# A minibinder for a mycobacterial phosphopantetheine-binding protein

The target is a phosphopantetheine-binding protein from Mycobacteriaceae, possibly one domain of a longer chain.

Target sequence: NGKLDKRALPAPEYEDAGGDYRAPASAVEEILAGIYAQVLGVERVGVDDSFFDLGGDSLSAMRLIAAVNAGLDAGLSVRALFEAPTVAQLAPRVGAGGGGLEPLRPVD

Starting binder: SPFLSPAERRRERRFRAFVRSAFRVVDLLGREKGRSPEVVRLAKRILREAERRGPDAFHDAYEAVYHALN

Predicted structure:
């Protein structure tokens, strides 16, 4: 069923490999990207990739939040993930929400 | 709506997809945790009422319902 094939045919490689992927730049971003990848079942996650664009849904959102809160001693909510769906957006909220890692910068 | 920006339309589509998935999760948890049909119906009513109030209310209600059923 070609209409359900998300590999867009042709699936052009018009962008270089670095154009779509931005690697984690901090320890928190590295850990988050790893948790995203594990929960979503993908090989890697760039820090600008939206959780929901990568196939995240309401169930995987709960799994992600549980893993992040347990692993980083964070107090994240489902609302926080919806407001900040990328690793780059969510990372600043990890420290502001409840303790554990000291935040590099408060999220307003 | 013709007055929504592209970003607002994307956010709306994402929210609606989240809502659909949330109702599927309630059914899943009801089945897997042996919750009565009455409890599952109550959970769904709570989510529908929260949906009418908007995305923030829905996300909060879903999180509460998830933990209550799980």

The structures and outcomes described here all come from a structure prediction model, not from measurement, and real binding may differ.

## Helix 3 and helix 1 around Ser58 and Phe82

Round 1 tested His59Arg on the starting design, the first parent. His59 sits on the binder's helix 3, where it lay against the target's Val78, Arg79 and Phe82. The mutation appeared to impair predicted binding to the target severely, and the parent was kept. The model gave no reliable placement for this variant, so its contacts cannot be read. A likely reason is charge: the new arginine would have faced the target's own Arg79.

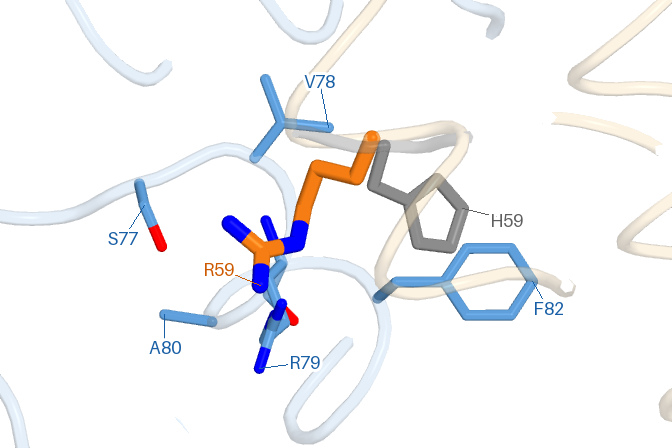
His59Arg laid onto the earlier design's pose, with the old side chain in gray, the new one in orange and the target's Ser77, Val78, Arg79, Ala80 and Phe82 in blue. These views use one predicted model apiece and draw its polar contacts as dashes; some don't hold up in repeat predictions, and the text doesn't count them.

Round 2 tested Tyr62Phe, also on helix 3. In the parent, the side chain of Tyr62 hydrogen-bonded to the backbone of the target's Ser58 and packed against Ser58 and Met62. In the Tyr62Phe variant, predicted recognition of the target was improved over the parent, and the mutation was carried forward. Phe62 kept the packing but gave up the hydrogen bond. Elsewhere, the binder's Asp56 formed a salt bridge with the target's Arg79. The contacts do not settle where the gain came from, though the aromatic ring was preserved.

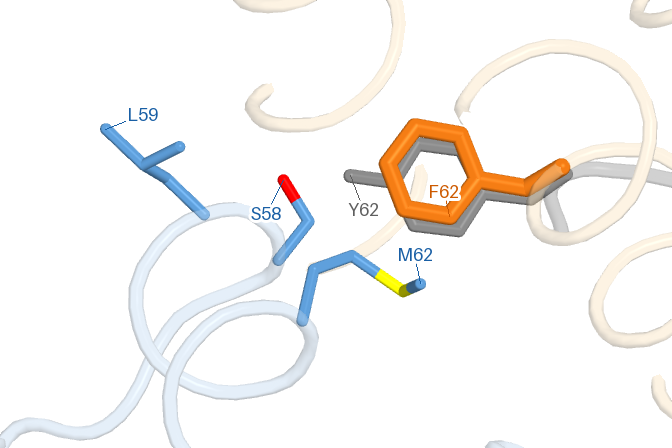
Tyr62Phe beside the target's Ser58, Leu59 and Met62.

Round 3 moved to helix 1 with Val25Tyr. Val25 rested against the target's Leu59. Put simply, the mutation was predicted to make this binder stick to the target much less tightly, and the parent stayed as it was. The model did not settle on a dependable pose, so there are no new contacts to compare. Tyrosine is much larger than valine, and the space beside Leu59 may not accommodate it.

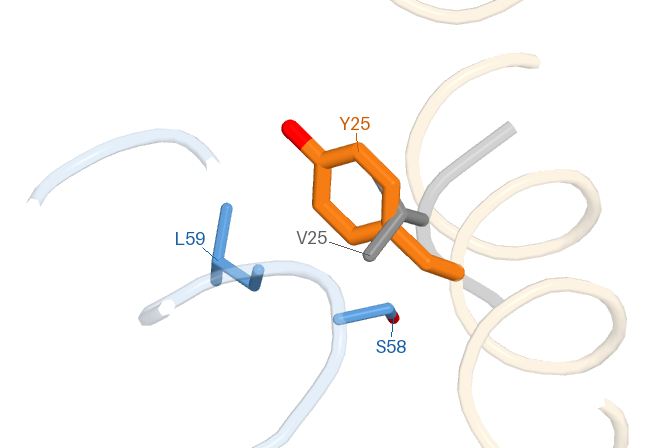
Val25Tyr beside the target's Ser58 and Leu59.

Round 4 returned to position 62 with Phe62Ile. The parent's Phe62 packed against the target's Ser58 and Met62. The variant was built from the parent; toward the target, it was predicted to be much the weaker binder, and it was dropped. Again the predicted pose was too uncertain to interpret. Isoleucine is hydrophobic but not aromatic, which suggests that greasiness alone does not meet the need here.

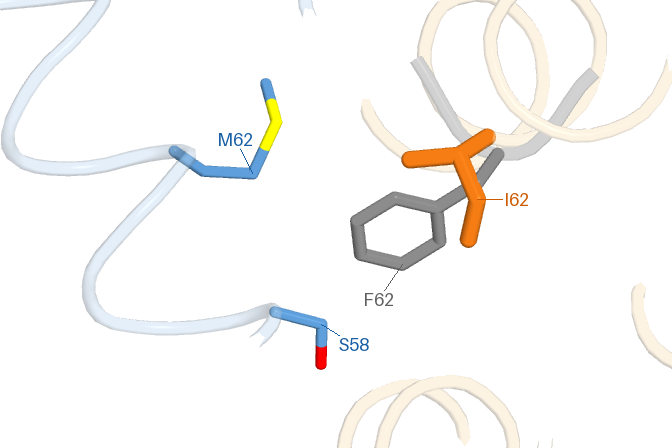
Phe62Ile laid onto the earlier design's pose, with the target's Ser58 and Met62.

Round 5 tested His59Phe. His59 still lay against the target's Val78, Arg79 and Phe82. Verdict on His59Phe: a large predicted gain, and Phe59 joined the parent. The new ring touched the same target residues as the old one. Around it, the binder's Arg14 gained a hydrogen bond to the target's Ser50, Phe15 reached Phe82 and Glu63 reached Met62, while Phe18 let go of Asp57 and Phe82. Phenylalanine is more hydrophobic than histidine, which probably suits a surface containing Val78 and Phe82.

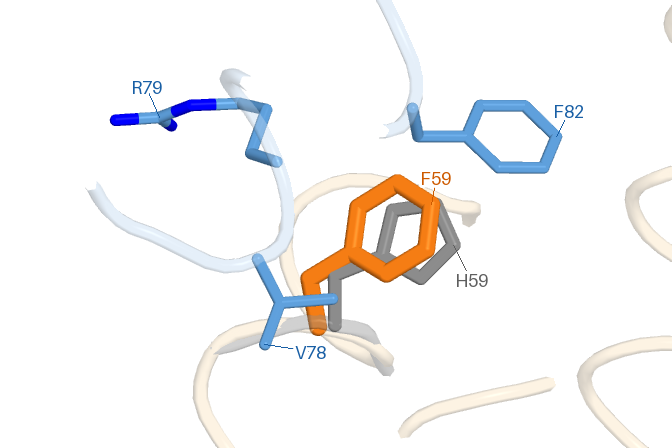
His59Phe beside the target's Val78, Arg79 and Phe82.

## The Ser58 contacts and the Met62 side

Round 6 tested Ser21Ala on helix 1. Ser21 was closely tied to the target's Ser58: its backbone hydrogen-bonded to that residue, and its side chain hydrogen-bonded to both the backbone and the side chain of Ser58. Relative to the parent, Ser21Ala probably binds about the same, according to the prediction, and it was not carried forward. Ala21 packed against the target's Asp57 instead. The backbone of the binder's Phe18 picked up a hydrogen bond to Ser58, and Val25 came to rest on Ser58 as well. These new contacts may have offset the lost ones.

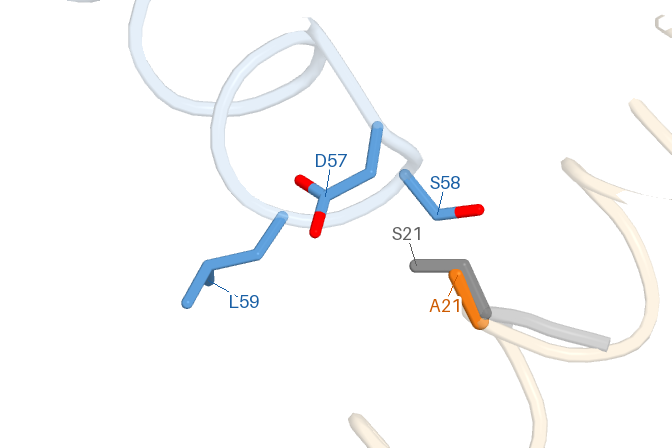
Ser21Ala beside the target's Asp57, Ser58 and Leu59.

Round 7 tested Glu63Arg on helix 3. Glu63 packed against the target's Met62, Ser77 and Val78, and its side chain hydrogen-bonded to the backbone of Val78. The mutation appeared to impair predicted binding to the target severely, so the parent was retained. Arg63 held no lasting contact with the target, and the binder's Arg14 lost its hydrogen bond to Ser50. The longer, oppositely charged side chain apparently could not stand in for glutamate.

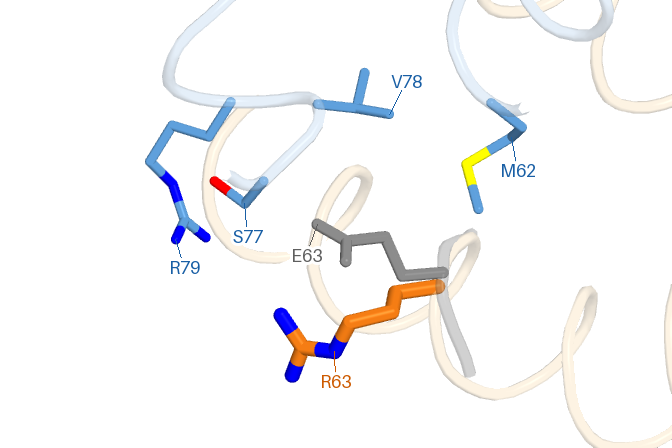
Glu63Arg beside the target's Met62, Ser77, Val78 and Arg79.

Round 8 tested Tyr66Met, further along helix 3, where Tyr66 packed against the target's Met62. In the Tyr66Met variant, predicted recognition of the target was far poorer than in the parent, which remained in place. Met66 still touched Met62, but Glu63 no longer did. Arg14 lost its bond to Ser50, and the backbone hydrogen bond to Ser58 passed from Ser21 to Phe18. Since methionine is also hydrophobic, the missing aromatic ring is a plausible cause.

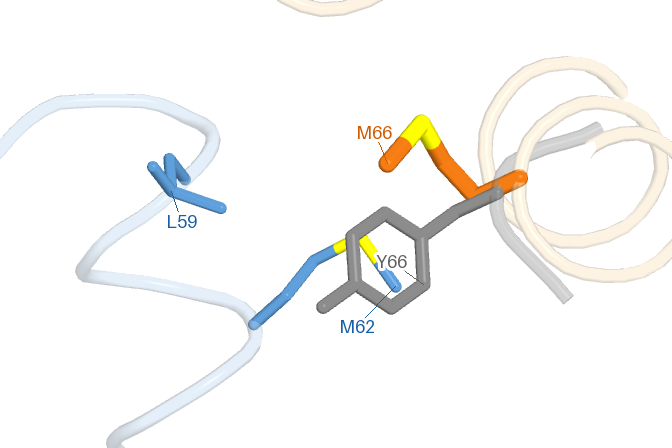
Tyr66Met beside the target's Leu59 and Met62.

Round 9 revisited position 21 with Ser21Gln. The parent's serine made the same backbone and side-chain hydrogen bonds to the target's Ser58 as before. Put simply, Ser21Gln was predicted to make this binder stick to the target less tightly, and it was set aside. Gln21 kept the side-chain hydrogen bonds and added packing on Asp57, but its own backbone bond to Ser58 was gone. Phe18 supplied one from its backbone, Val25 packed on Ser58, and Arg14 lost Ser50. Glutamine's extra bulk may be the problem, as it could still hydrogen-bond.

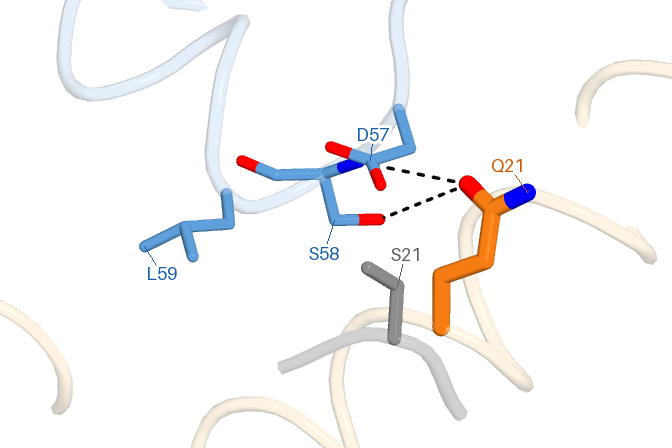
Ser21Gln beside the target's Asp57, Ser58 and Leu59.

Round 10 tested Glu12Arg, near the start of helix 1. Glu12 had no lasting contact with the target. The variant was built from the parent; toward the target, it was predicted to be neither stronger nor weaker, to within a small margin, and the parent was left unchanged. Arg12 made no lasting contact either. A side chain that does not touch the target can probably change charge here at little cost.

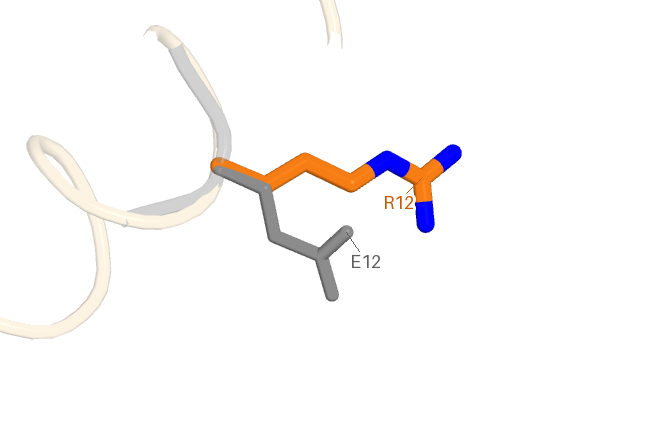
Glu12Arg, with the old binder laid onto the new pose and no target residue close enough to be drawn.

Round 11 tested Tyr66Gly, removing the side chain that packed against the target's Met62. Verdict on Tyr66Gly: a large predicted loss, and the parent held. Gly66 had no steady contact with the target. Glu63 also came away from Met62, Arg14 lost Ser50, and Ser21 lost its backbone bond to Ser58. Phe18 made a backbone bond to Ser58 and Val25 packed there, but this evidently did not compensate. With no side chain, glycine cannot replace the packing of tyrosine.

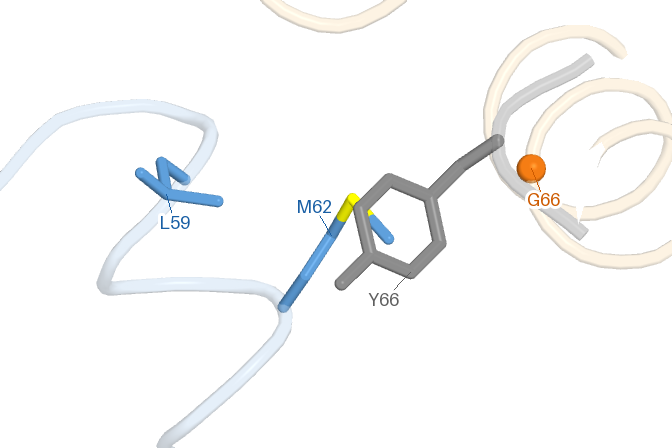
Tyr66Gly beside the target's Leu59 and Met62.

Round 12 tried Phe62Ile again, this time in a parent that carried Phe59. Phe62 packed against the target's Ser58 and Met62, as it had before. Relative to the parent, Phe62Ile probably binds far worse, by the model's reckoning, and it was rejected. No trustworthy pose emerged. The change of partner at position 59 did not rescue isoleucine, which again fits a need for an aromatic ring.

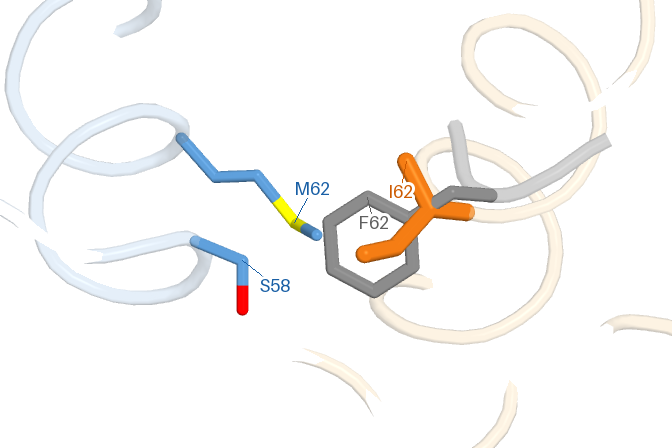
Phe62Ile beside the target's Ser58 and Met62.

Round 13 combined Phe62Tyr + His67Arg on helix 3. Phe62 packed against the target's Ser58 and Met62, while His67 only brushed Met62. The pair appeared to improve predicted binding to the target, and both mutations were carried forward. Tyr62 kept the packing and its side chain again hydrogen-bonded to the backbone of Ser58; Arg67 made no lasting contact. Phe18 gained a backbone bond to Ser58 and Val25 packed there. Ser21 kept only its side-chain bond to the Ser58 backbone, and Arg14 lost Ser50. As the mutations came together, neither can be given the credit.

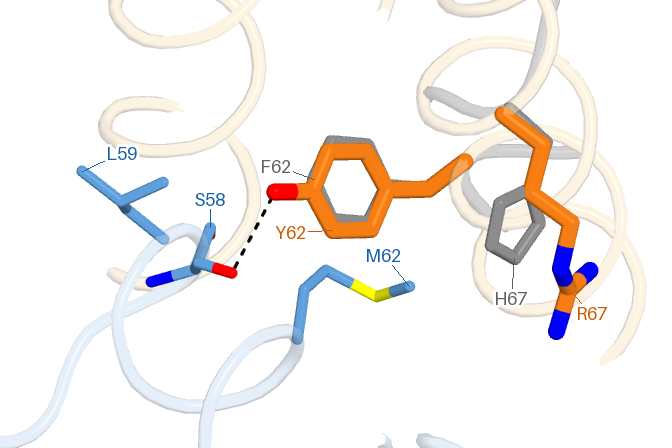
Phe62Tyr + His67Arg beside the target's Ser58, Leu59 and Met62.

## Arg79 and the hydrophobic contacts

Round 14 tested Asp56Ala on helix 3. Asp56 packed against the target's Arg79 and formed a salt bridge with it, but also sat near the like-charged Glu83. In the Asp56Ala variant, predicted recognition of the target was about equal to that of the parent, which was kept. Ala56 still packed on Arg79. Losing an unfavorable neighbor in Glu83 may have balanced the loss of the salt bridge.

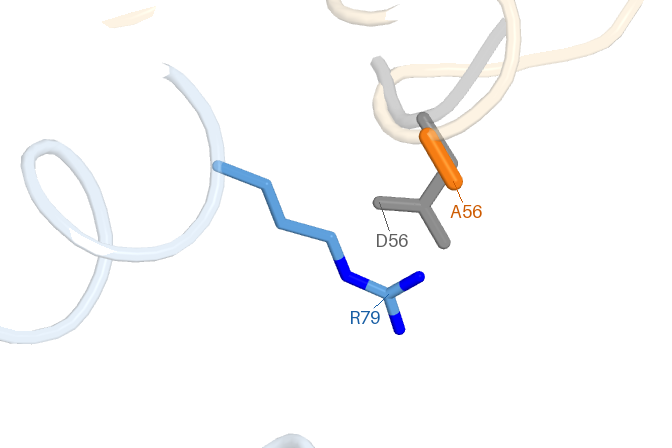
Asp56Ala beside the target's Arg79.

Round 15 tested Phe18Asn on helix 1. Phe18 packed against the target's Phe52, Asp57, Ser58 and Val78, and its backbone hydrogen-bonded to Ser58. Put simply, Phe18Asn was predicted to make this binder stick to the target much less tightly, and the parent stood. The model could not place the variant with confidence. Asparagine is smaller and polar, so it is probably a poor substitute against Phe52 and Val78.

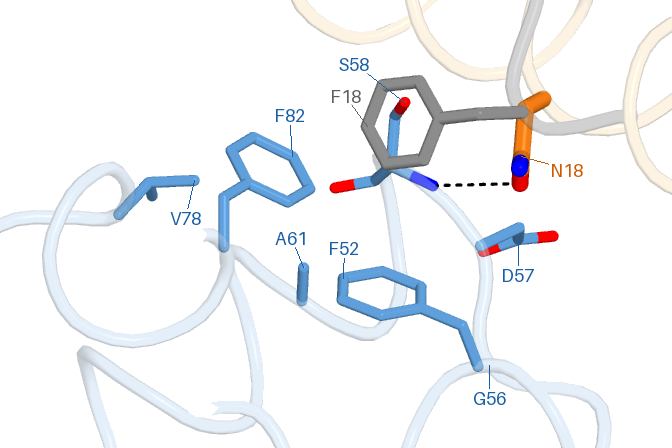
Phe18Asn beside the target's Phe52, Gly56, Asp57, Ser58, Ala61, Val78 and Phe82.

Round 16 tested Tyr62Gln. Tyr62 packed on the target's Ser58 and Met62, and its side chain hydrogen-bonded to the Ser58 backbone. The variant was built from the parent; toward the target, it was predicted to be much the weaker binder, and it went no further. Its pose was too uncertain to show which contacts survived. Glutamine can hydrogen-bond but has no aromatic ring, so polarity alone is apparently not enough.

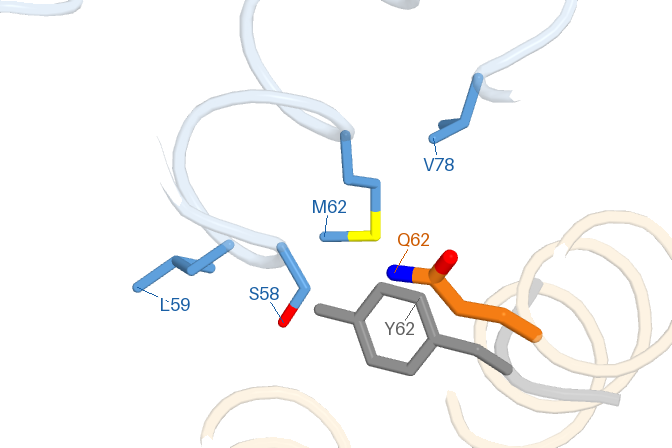
Tyr62Gln beside the target's Ser58, Leu59, Met62 and Val78.

Round 17 tested Asp56Arg, reversing the charge at the residue that packed on and salt-bridged the target's Arg79 and sat near Glu83. Verdict on Asp56Arg: roughly neutral by prediction, with the parent unchanged. Arg56 still packed on Arg79, now as a like-charged neighbor, and Ser21 gained a side-chain hydrogen bond to Ser58. The contacts do not fully explain why the reversal cost so little.

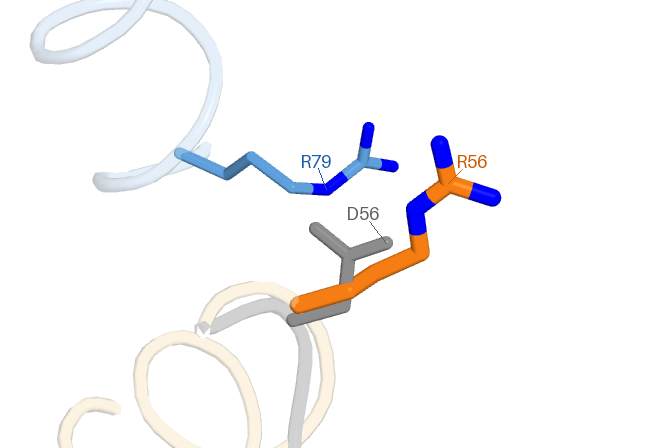
Asp56Arg beside the target's Arg79.

Round 18 combined Val25Phe + Phe59His. Val25 packed against the target's Ser58 and Leu59, and Phe59 against Val78, Arg79 and Phe82. Relative to the parent, the pair probably binds far worse, as modelled, and neither mutation was kept. Phe25 touched Leu59 but not Ser58, while His59 kept the contacts of Phe59. Ser21 gained a side-chain bond to Ser58, and Phe18 lost its backbone bond there. The loss cannot be divided between the two changes.

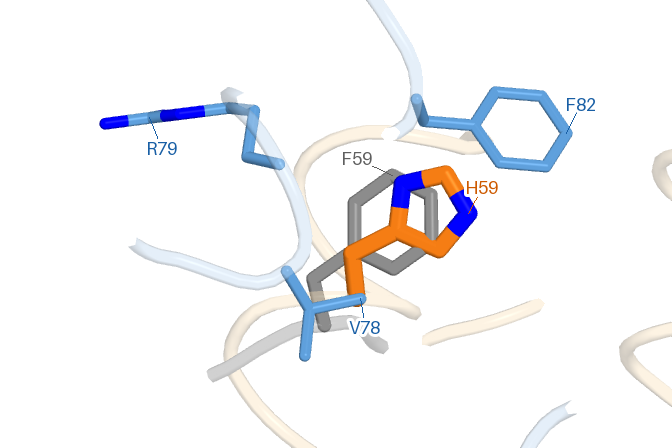
The Phe59His part of Val25Phe + Phe59His, beside the target's Val78, Arg79 and Phe82.

Round 19 combined Val25Phe + Phe59Tyr, starting from the same contacts at both positions. The pair appeared to impair predicted binding to the target severely, and the parent was retained. Phe25 packed on Asp57, Ser58 and Leu59, and Tyr59 touched everything Phe59 had. Arg14 regained its bond to Ser50, Ser21 bonded to the Ser58 side chain and Phe18 reached Phe82. Against that, Arg11 and Phe15 lost Phe82, and Phe18 lost Phe52. Once more the two effects cannot be separated.

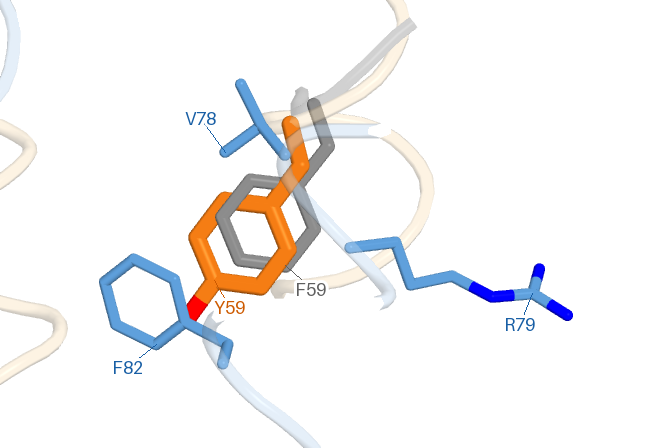
The Phe59Tyr part of Val25Phe + Phe59Tyr, beside the target's Val78, Arg79 and Phe82.

## The final complex

The best design was the parent that emerged from round 13, predicted to bind far better than the start. It differs from the starting binder by His59Phe and His67Arg, since position 62 went from tyrosine to phenylalanine and back.

Final binder: SPFLSPAERRRERRFRAFVRSAFRVVDLLGREKGRSPEVVRLAKRILREAERRGPDAFFDAYEAVYRALN

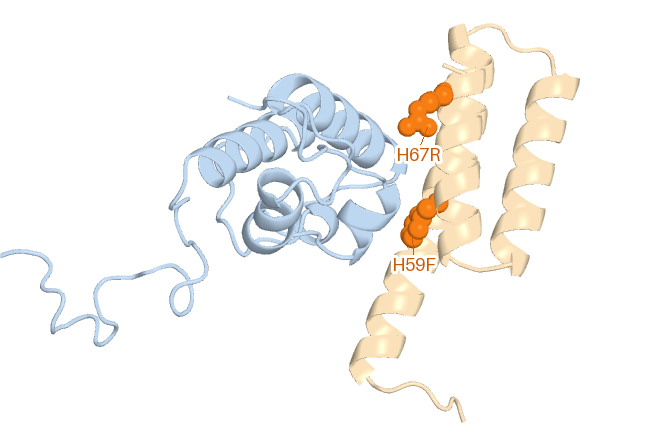
The whole final complex, target in pale blue and binder in pale orange, with the side chains that differ from the start as orange spheres.

## What this target wants from a binder

The predictions favor aromatic side chains at the center of the interface. Position 59 wants phenylalanine against the target's Val78, Arg79 and Phe82. Histidine was clearly poorer in the direct comparison, and arginine failed. Tyrosine was tried only alongside Val25Phe, so its case remains open. Position 62 wants an aromatic ring over Ser58 and Met62: phenylalanine and tyrosine both served, while isoleucine and glutamine did not. Tyr66, on Met62, and Phe18, on Phe52 and Val78, are also best left alone.

Polar contacts matter more selectively. Glu63, bound to the backbone of Val78, should not become arginine. Position 21, beside Ser58, favors a small residue: serine and alanine were about equal, and glutamine was worse. Position 25 favors valine. Tyrosine failed there, and phenylalanine appeared only in losing pairs, so the evidence against it is weaker.

Positions 12 and 56 look tolerant, even of a reversed charge, so the salt bridge to Arg79 seems dispensable. Arg67 came in with Tyr62 and has no proven value of its own. Above all, the predictions advise against giving up the aromatic rings at 18, 62 and 66, or placing a positive charge at 59 or 63.